# A nanobody against protein adenylyltransferase

The target is protein adenylyltransferase.

Target sequence: MKKTVPNSLTKRSLEEMKALLRQRLPELRQMYGITSLEIFGSWVRGEQTKRSDLDILVEFDPARKISLFDLVSLEQDLSSYLAIPIDLVEKSAVKPALRNRIISEAVSL

Starting nanobody, numbered sequentially along the chain: QVQLQESGGGLVQPGGSLRLSCAASGFTIGNSHVSWVRQAPGEGREWVSRIGKYGRATYYADSVKGRFTIARDNVKNTLYLLMDSLKSDDTAVYYCARNVFSGLLDDDSIYWGQGTQVTVSS

Here is the predicted structure of the unmutated complex.
Amino acid sequence: MKKTVPNSLTKRSLEEMKALLRQRLPELRQMYGITSLEIFGSWVRGEQTKRSDLDILVEFDPARKISLFDLVSLEQDLSSYLAIPIDLVEKSAVKPALRNRIISEAVSL
Amino acid sequence: QVQLQESGGGLVQPGGSLRLSCAASGFTIGNSHVSWVRQAPGEGREWVSRIGKYGRATYYADSVKGRFTIARDNVKNTLYLLMDSLKSDDTAVYYCARNVFSGLLDDDSIYWGQGTQVTVSS
């Protein structure tokens, strides 16, 4: 029988999420060649609900050949780690019309 | 409940074009990460293309960049893969896939359709 996630995991603040990500960041840089990792979207605007994704903006070292499978796997790994849905967005894949808005609201860890 | 139904596959000559469709029910495709994944005979699954929530990002495998276009129609709740300049290496069963994480630890799953066959041969 599967168990539900305790409610306390759905009440984390943005600063708590940043702290958890900072703890893993050295491993993620080494494993995936991440050069930048920032948060954007409803969590940064303070508009999140308990069902909101954590929107993460990521860049990879171009010399690292990160596959689409790797991107999906990383997203799932982070979702499990943070116990929250993750929307992992690669900066270069953002439609040009939306890029400036997303970049301007994104915050560092 | 959540269902994905692919269609539009078929036999086409090299250099030809096809449009695949994936009709979704039980969730809103525009708020979801949805992908096209293919599997050639005797091979593993290859993630081909993905469109992010609200259409804000699109992704393609290097093998299909410049030739394939992912798109969606939020009114019809349908995902598309527009395939141009098809090659024999594109022969595969194409699946529509949706990634889900609910925060309940027991619902972190990928939903798959039944697949549609694309065959590129002269």

All structures and outcomes here are computed predictions, and none has been tested in the laboratory.

## CDR2 and CDR3

What does Thr58→Glu do in the binder's CDR2, where threonine forms a backbone hydrogen bond with target Ala93? The mutant ranks higher than the start and becomes the running best. Glu58 keeps that bond and rests against target Lys95, whose positive charge plausibly suits an acid. Binder Phe101 also shifts toward target Val72 and Glu75, so the gain may not be wholly local.

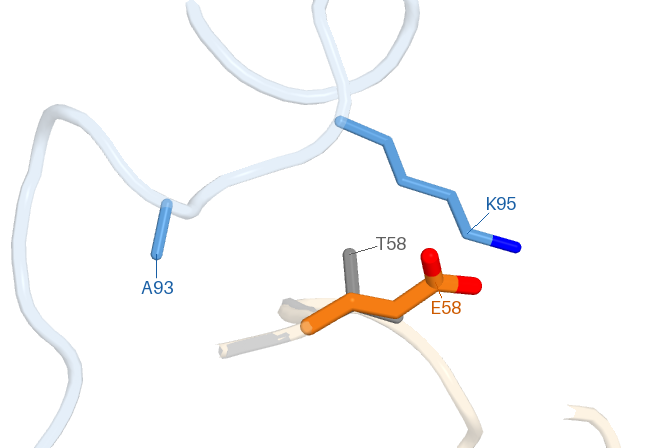
Thr58→Glu, with the old side chain gray, the new one orange, and target Ala93 and Lys95 blue. Each close-up shows one of several predicted models, with close polar atoms joined by dashes; the discussion ignores those that don't recur across predictions.

How about a second acid, Gly55→Glu, where the glycine backbone hydrogen-bonds to target Lys95? Predicted affinity is lower than for the running best. Glu55 keeps the bond and adds a salt bridge to Lys95, but binder Glu58 loses its backbone bond to target Ala93. A side chain here may distort the loop.

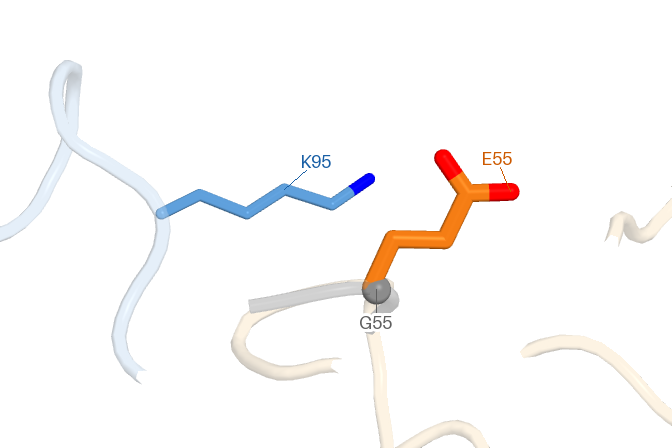
Gly55→Glu beside target Lys95.

In CDR3, what follows from Gly103→Asp, at a glycine whose backbone bonds to target Ser79? This mutant underperforms in silico. Asp103 only grazes target Ala83, and the Ser79 bond is gone. Glycine's small size or flexibility probably lets the backbone approach the target's helix.

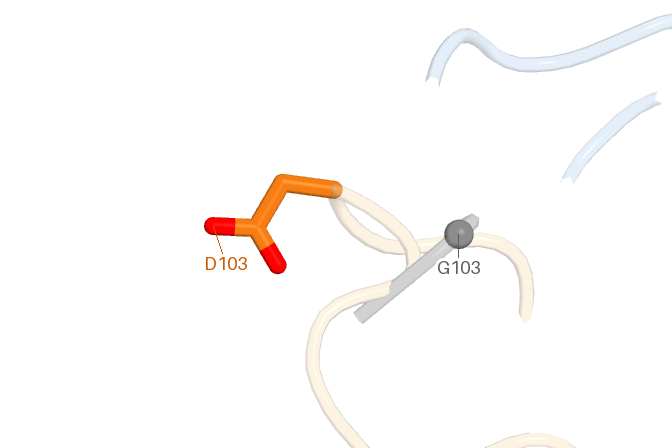
Gly103→Asp, with the old binder laid onto the new pose and no target residue near enough to draw.

Back at the glycine bonded to target Lys95, what does a positive charge, Gly55→Arg, bring? It ranks lower. Arg55 merely brushes target Lys95 and Leu98, and binder Glu58 again loses its bond to Ala93. Since both charges cost something, the likelier problem is giving up glycine.

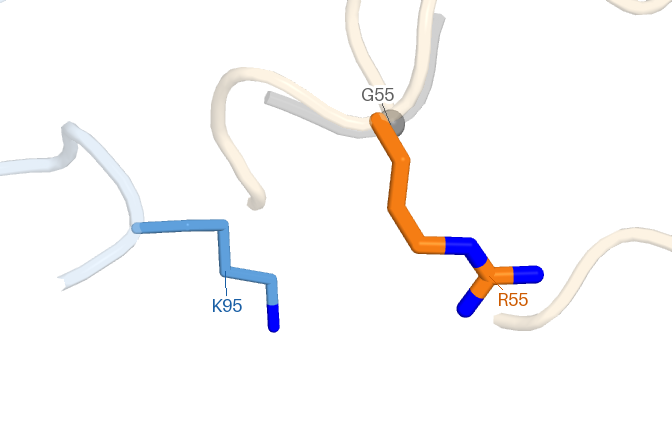
Gly55→Arg near target Lys95.

What of Asn99→Glu in CDR3, where asparagine hardly reaches target Glu75? The mutant is expected to be a stronger binder and becomes the running best, carrying Glu58 with it. Glu99 lies against target Val72. Its longer side chain may fill a little space, though this one contact does not fully explain why an acid is favored so near Glu75.

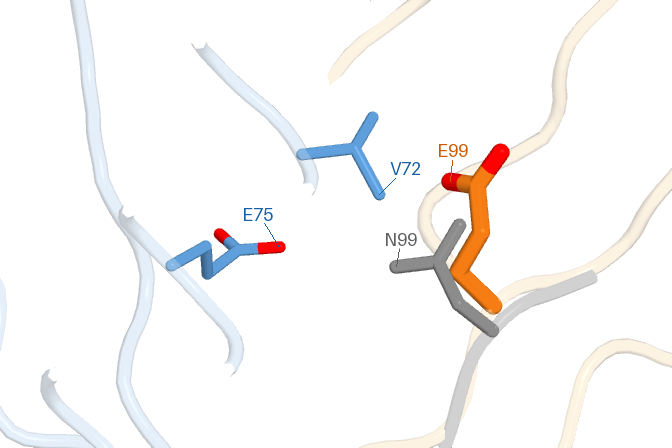
Asn99→Glu with target Val72 and Glu75.

Binder Asp108 only skims target Gln76, so how does Asp108→Leu fare? It is inferior by the score. Leu108 settles against target Glu75 and Gln76 and gains a backbone bond to Gln76, while binder Phe101 leaves those residues and Val72 for Ser79, Ile84 and Pro85. The leucine seems to win its contacts by displacing the ring.

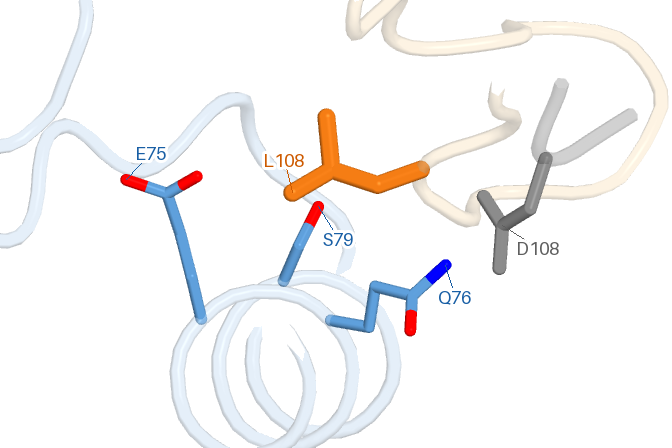
Asp108→Leu with target Glu75, Gln76 and Ser79.

## Around target Ala93 and Val72

Does length matter in Glu58→Asp? In the running best, Glu58 bonds to the backbone of target Ala93, leans on Lys95 and now also forms a salt bridge with it. The mutant ranks about level, and Glu58 stays. Asp58 retains only the salt bridge, which suggests that this position does not need all three contacts.

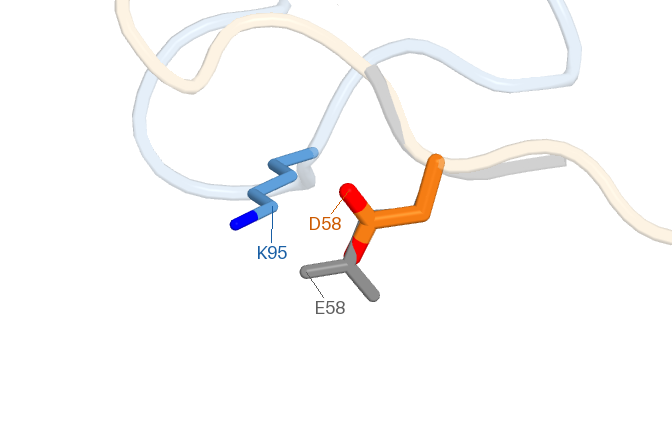
Glu58→Asp beside target Lys95.

What happens with Tyr59→Arg, where tyrosine nestles among target Leu68, Leu71, Glu90 and Ala93 and bonds to the Glu90 backbone? Predicted affinity is far lower. Arg59 touches Leu68, bonds to the backbone of target Ile66 and pairs with the Glu90 charge. These polar links apparently cannot replace a flat ring covering a largely nonpolar patch.

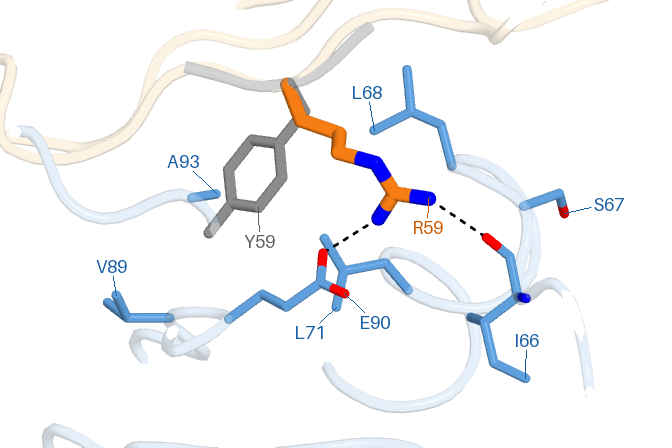
Tyr59→Arg among target residues including Ile66, Leu68, Leu71, Glu90 and Ala93.

How much does one methyl group count, when Ala57→Gly trims a residue resting on target Ala93? The mutant is expected to be a weaker binder. Gly57 scarcely meets Ala93, so the likely cost is a small, snug contact, perhaps along with a floppier loop.

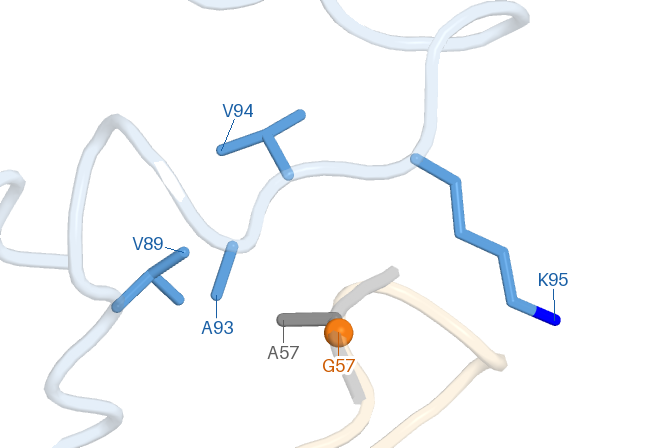
Ala57→Gly with target Val89, Ala93, Val94 and Lys95.

And Phe101→Ile, where the ring lies along target Val72, Glu75 and Gln76 and the backbone bonds to Ser79? It ranks lower than the running best. Ile101 holds on to Glu75 and Gln76 but loses Val72 and the Ser79 bond. A shorter, branched side chain probably cannot span as much of the helix.

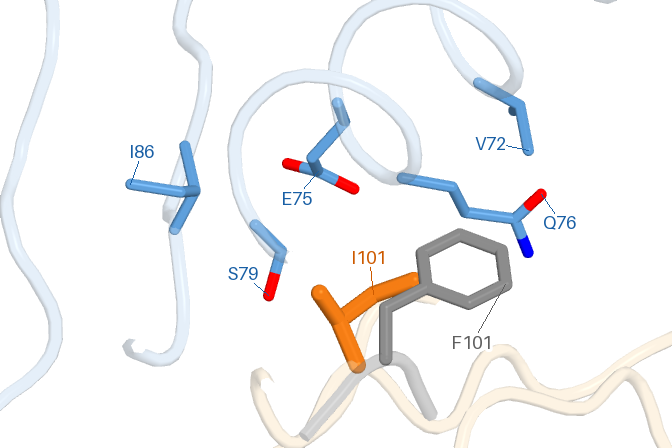
Phe101→Ile with target Val72, Glu75, Gln76, Ser79 and Ile86.

What does a small, neutral side chain do in Gly55→Ser, with the glycine now only lightly touching target Lys95? The mutant is far inferior by the score. Ser55 contacts target Val89, while binder Arg56 loses target Phe40 and its salt bridges to Asp55 and Asp87. Acidic, basic and small polar replacements all fall behind, pointing to a loop shape that depends on glycine.

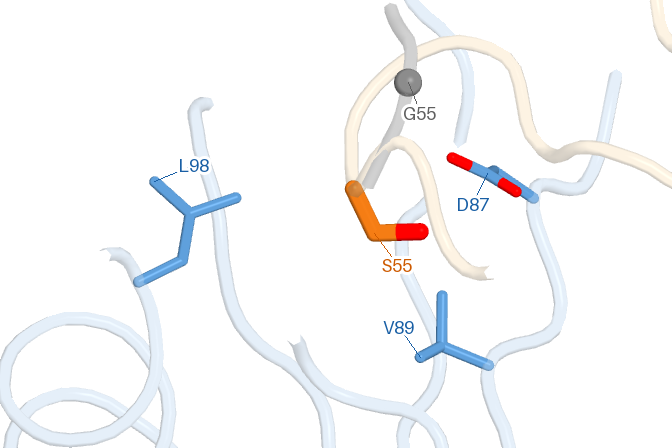
Gly55→Ser with target Asp87, Val89 and Leu98, the old binder laid onto the new pose.

How does Glu58→Tyr play out, given the glutamate's backbone bond to target Ala93 and its packing and charge pairing with Lys95? Predicted affinity is about unchanged, and Glu58 remains. Tyr58 keeps the bond and the packing without a salt bridge. Glutamate, aspartate and tyrosine each engage Lys95, as threonine did not, so reaching the lysine may matter more than charge.

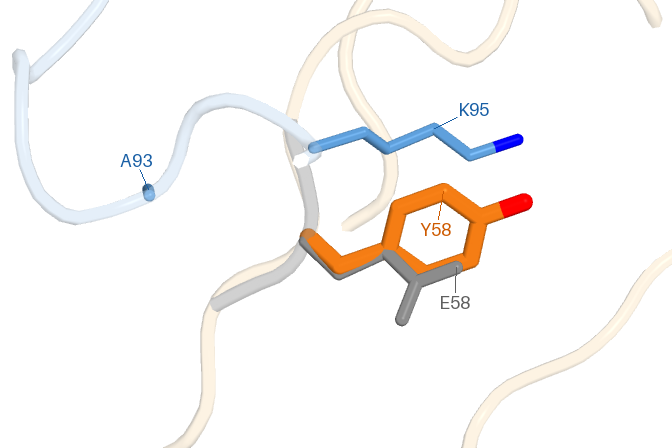
Glu58→Tyr with target Ala93 and Lys95.

What does a hydroxyl change in Phe101→Tyr, at the residue that spans target Val72, Glu75 and Gln76 and bonds to Ser79? In silico, the mutant underperforms. Tyr101 keeps Val72 and Gln76 but gives up Glu75 and the Ser79 bond. The added polar tip may push the ring into a less suitable position.

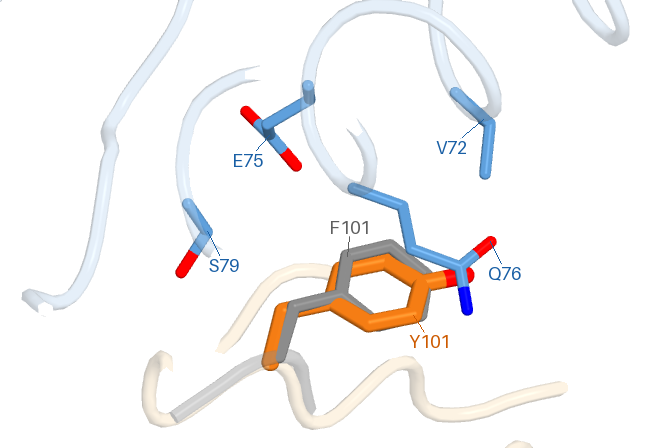
Phe101→Tyr with target Val72, Glu75, Gln76 and Ser79.

What if the binder methyl resting on target Ala93 grows, through Ala57→Val? This mutant ranks far lower. No reliable bound arrangement is predicted, so there are no new contacts to read. Crowding is a reasonable guess: with glycine also behind, the space seems sized for alanine.

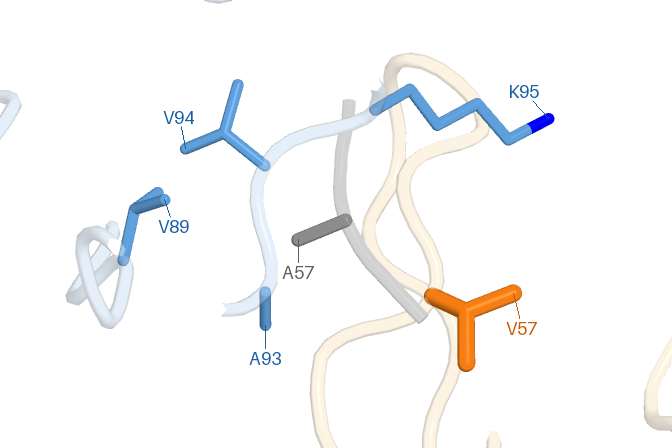
Ala57→Val laid onto the earlier design's pose, with target Val89, Ala93, Val94 and Lys95.

## The CDR3 rim and the CDR2 arginines

What comes of Leu105→Glu, where the leucine has no lasting target contact in the running best? The two are comparable by the score, and Leu105 stays. Glu105 finds no stable partner either, so the position probably contributes little to the interface.

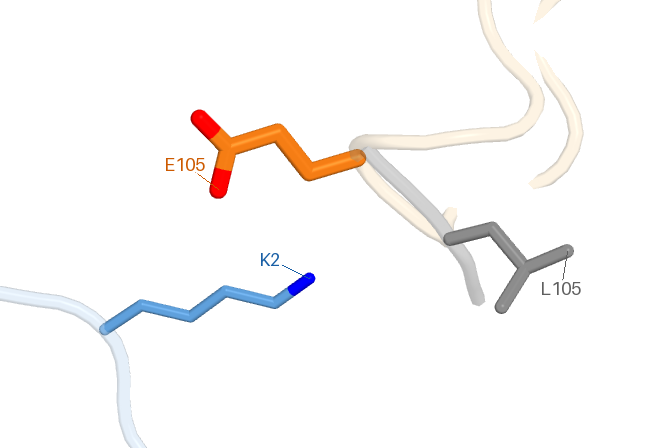
Leu105→Glu with target Lys2.

How does the binder respond to Arg50→Thr, where arginine lies on target Val72 and forms a salt bridge with Glu75? It is expected to be a much weaker binder. Thr50 touches target Leu68 instead, and the nanobody shifts, with its His33 losing target Asp87 and its Trp47 losing target Phe69. The arginine's reach and charge likely help set the whole orientation.

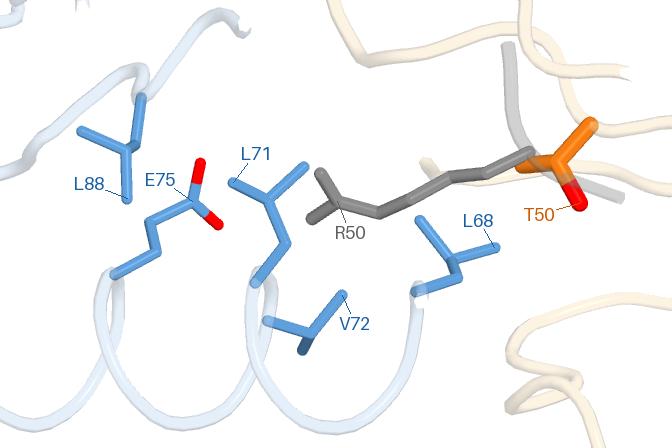
Arg50→Thr with target Leu68, Leu71, Val72, Glu75 and Leu88.

What about Arg56→Tyr, where arginine touches target Phe40, pairs with Asp55 and Asp87, and bonds backbone to backbone with Lys95? The mutant ranks about the same, and Arg56 is retained. Tyr56 keeps Phe40 and the backbone bond and adds target Val89 and Ile102, while binder Tyr54 picks up target Asp53 and Asp87. These gains appear to offset the lost salt bridges and a lost hydrogen bond from binder His33 to Asp87.

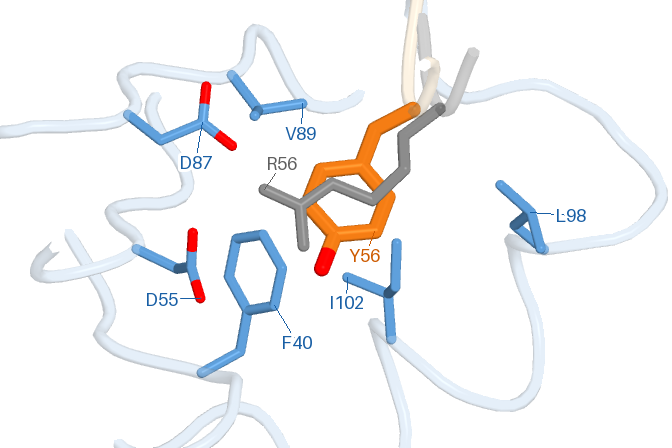
Arg56→Tyr with target Phe40, Asp55, Asp87, Val89, Leu98 and Ile102.

## The whole interface

The best design overall carries Thr58→Glu and Asn99→Glu. It ranks far higher than the start, and its interface is predicted with confidence.

Final sequence: QVQLQESGGGLVQPGGSLRLSCAASGFTIGNSHVSWVRQAPGEGREWVSRIGKYGRAEYYADSVKGRFTIARDNVKNTLYLLMDSLKSDDTAVYYCAREVFSGLLDDDSIYWGQGTQVTVSS

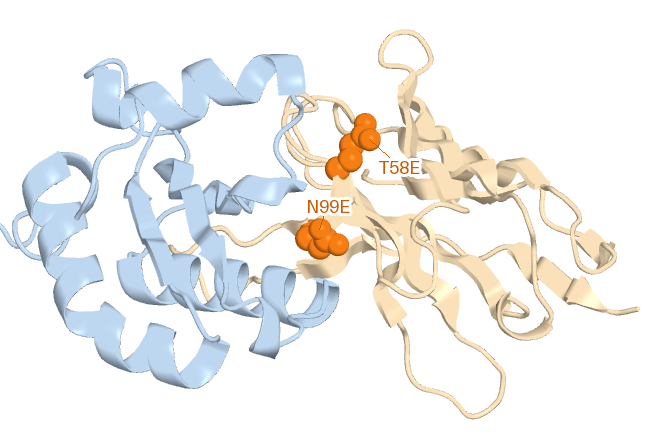
The final complex, with the target pale blue, the binder pale orange, and the Thr58→Glu and Asn99→Glu side chains as orange spheres.

So what does this target want? The predictions favor an interface carried by three binder side chains: aromatic Tyr59 on the patch around target Leu68 and Leu71, long, positive Arg50 reaching target Glu75, and Phe101 lying along the same helix. Binder His33, Trp47, Lys53 and Asp62 also make contacts, but no mutant tests them.

Around that core, the predictions favor glycine at binder positions 55 and 103, alanine at 57 and glutamate at 99. Position 58 accepts varied side chains that reach target Lys95, position 56 takes either arginine's salt bridges or tyrosine's packing, and position 105 tolerates leucine or glutamate.

They argue against adding side chains at those two glycines, resizing Ala57, shortening Arg50, trading the Tyr59 ring for a charge, and replacing or displacing Phe101, even when the mutation brings new contacts of its own.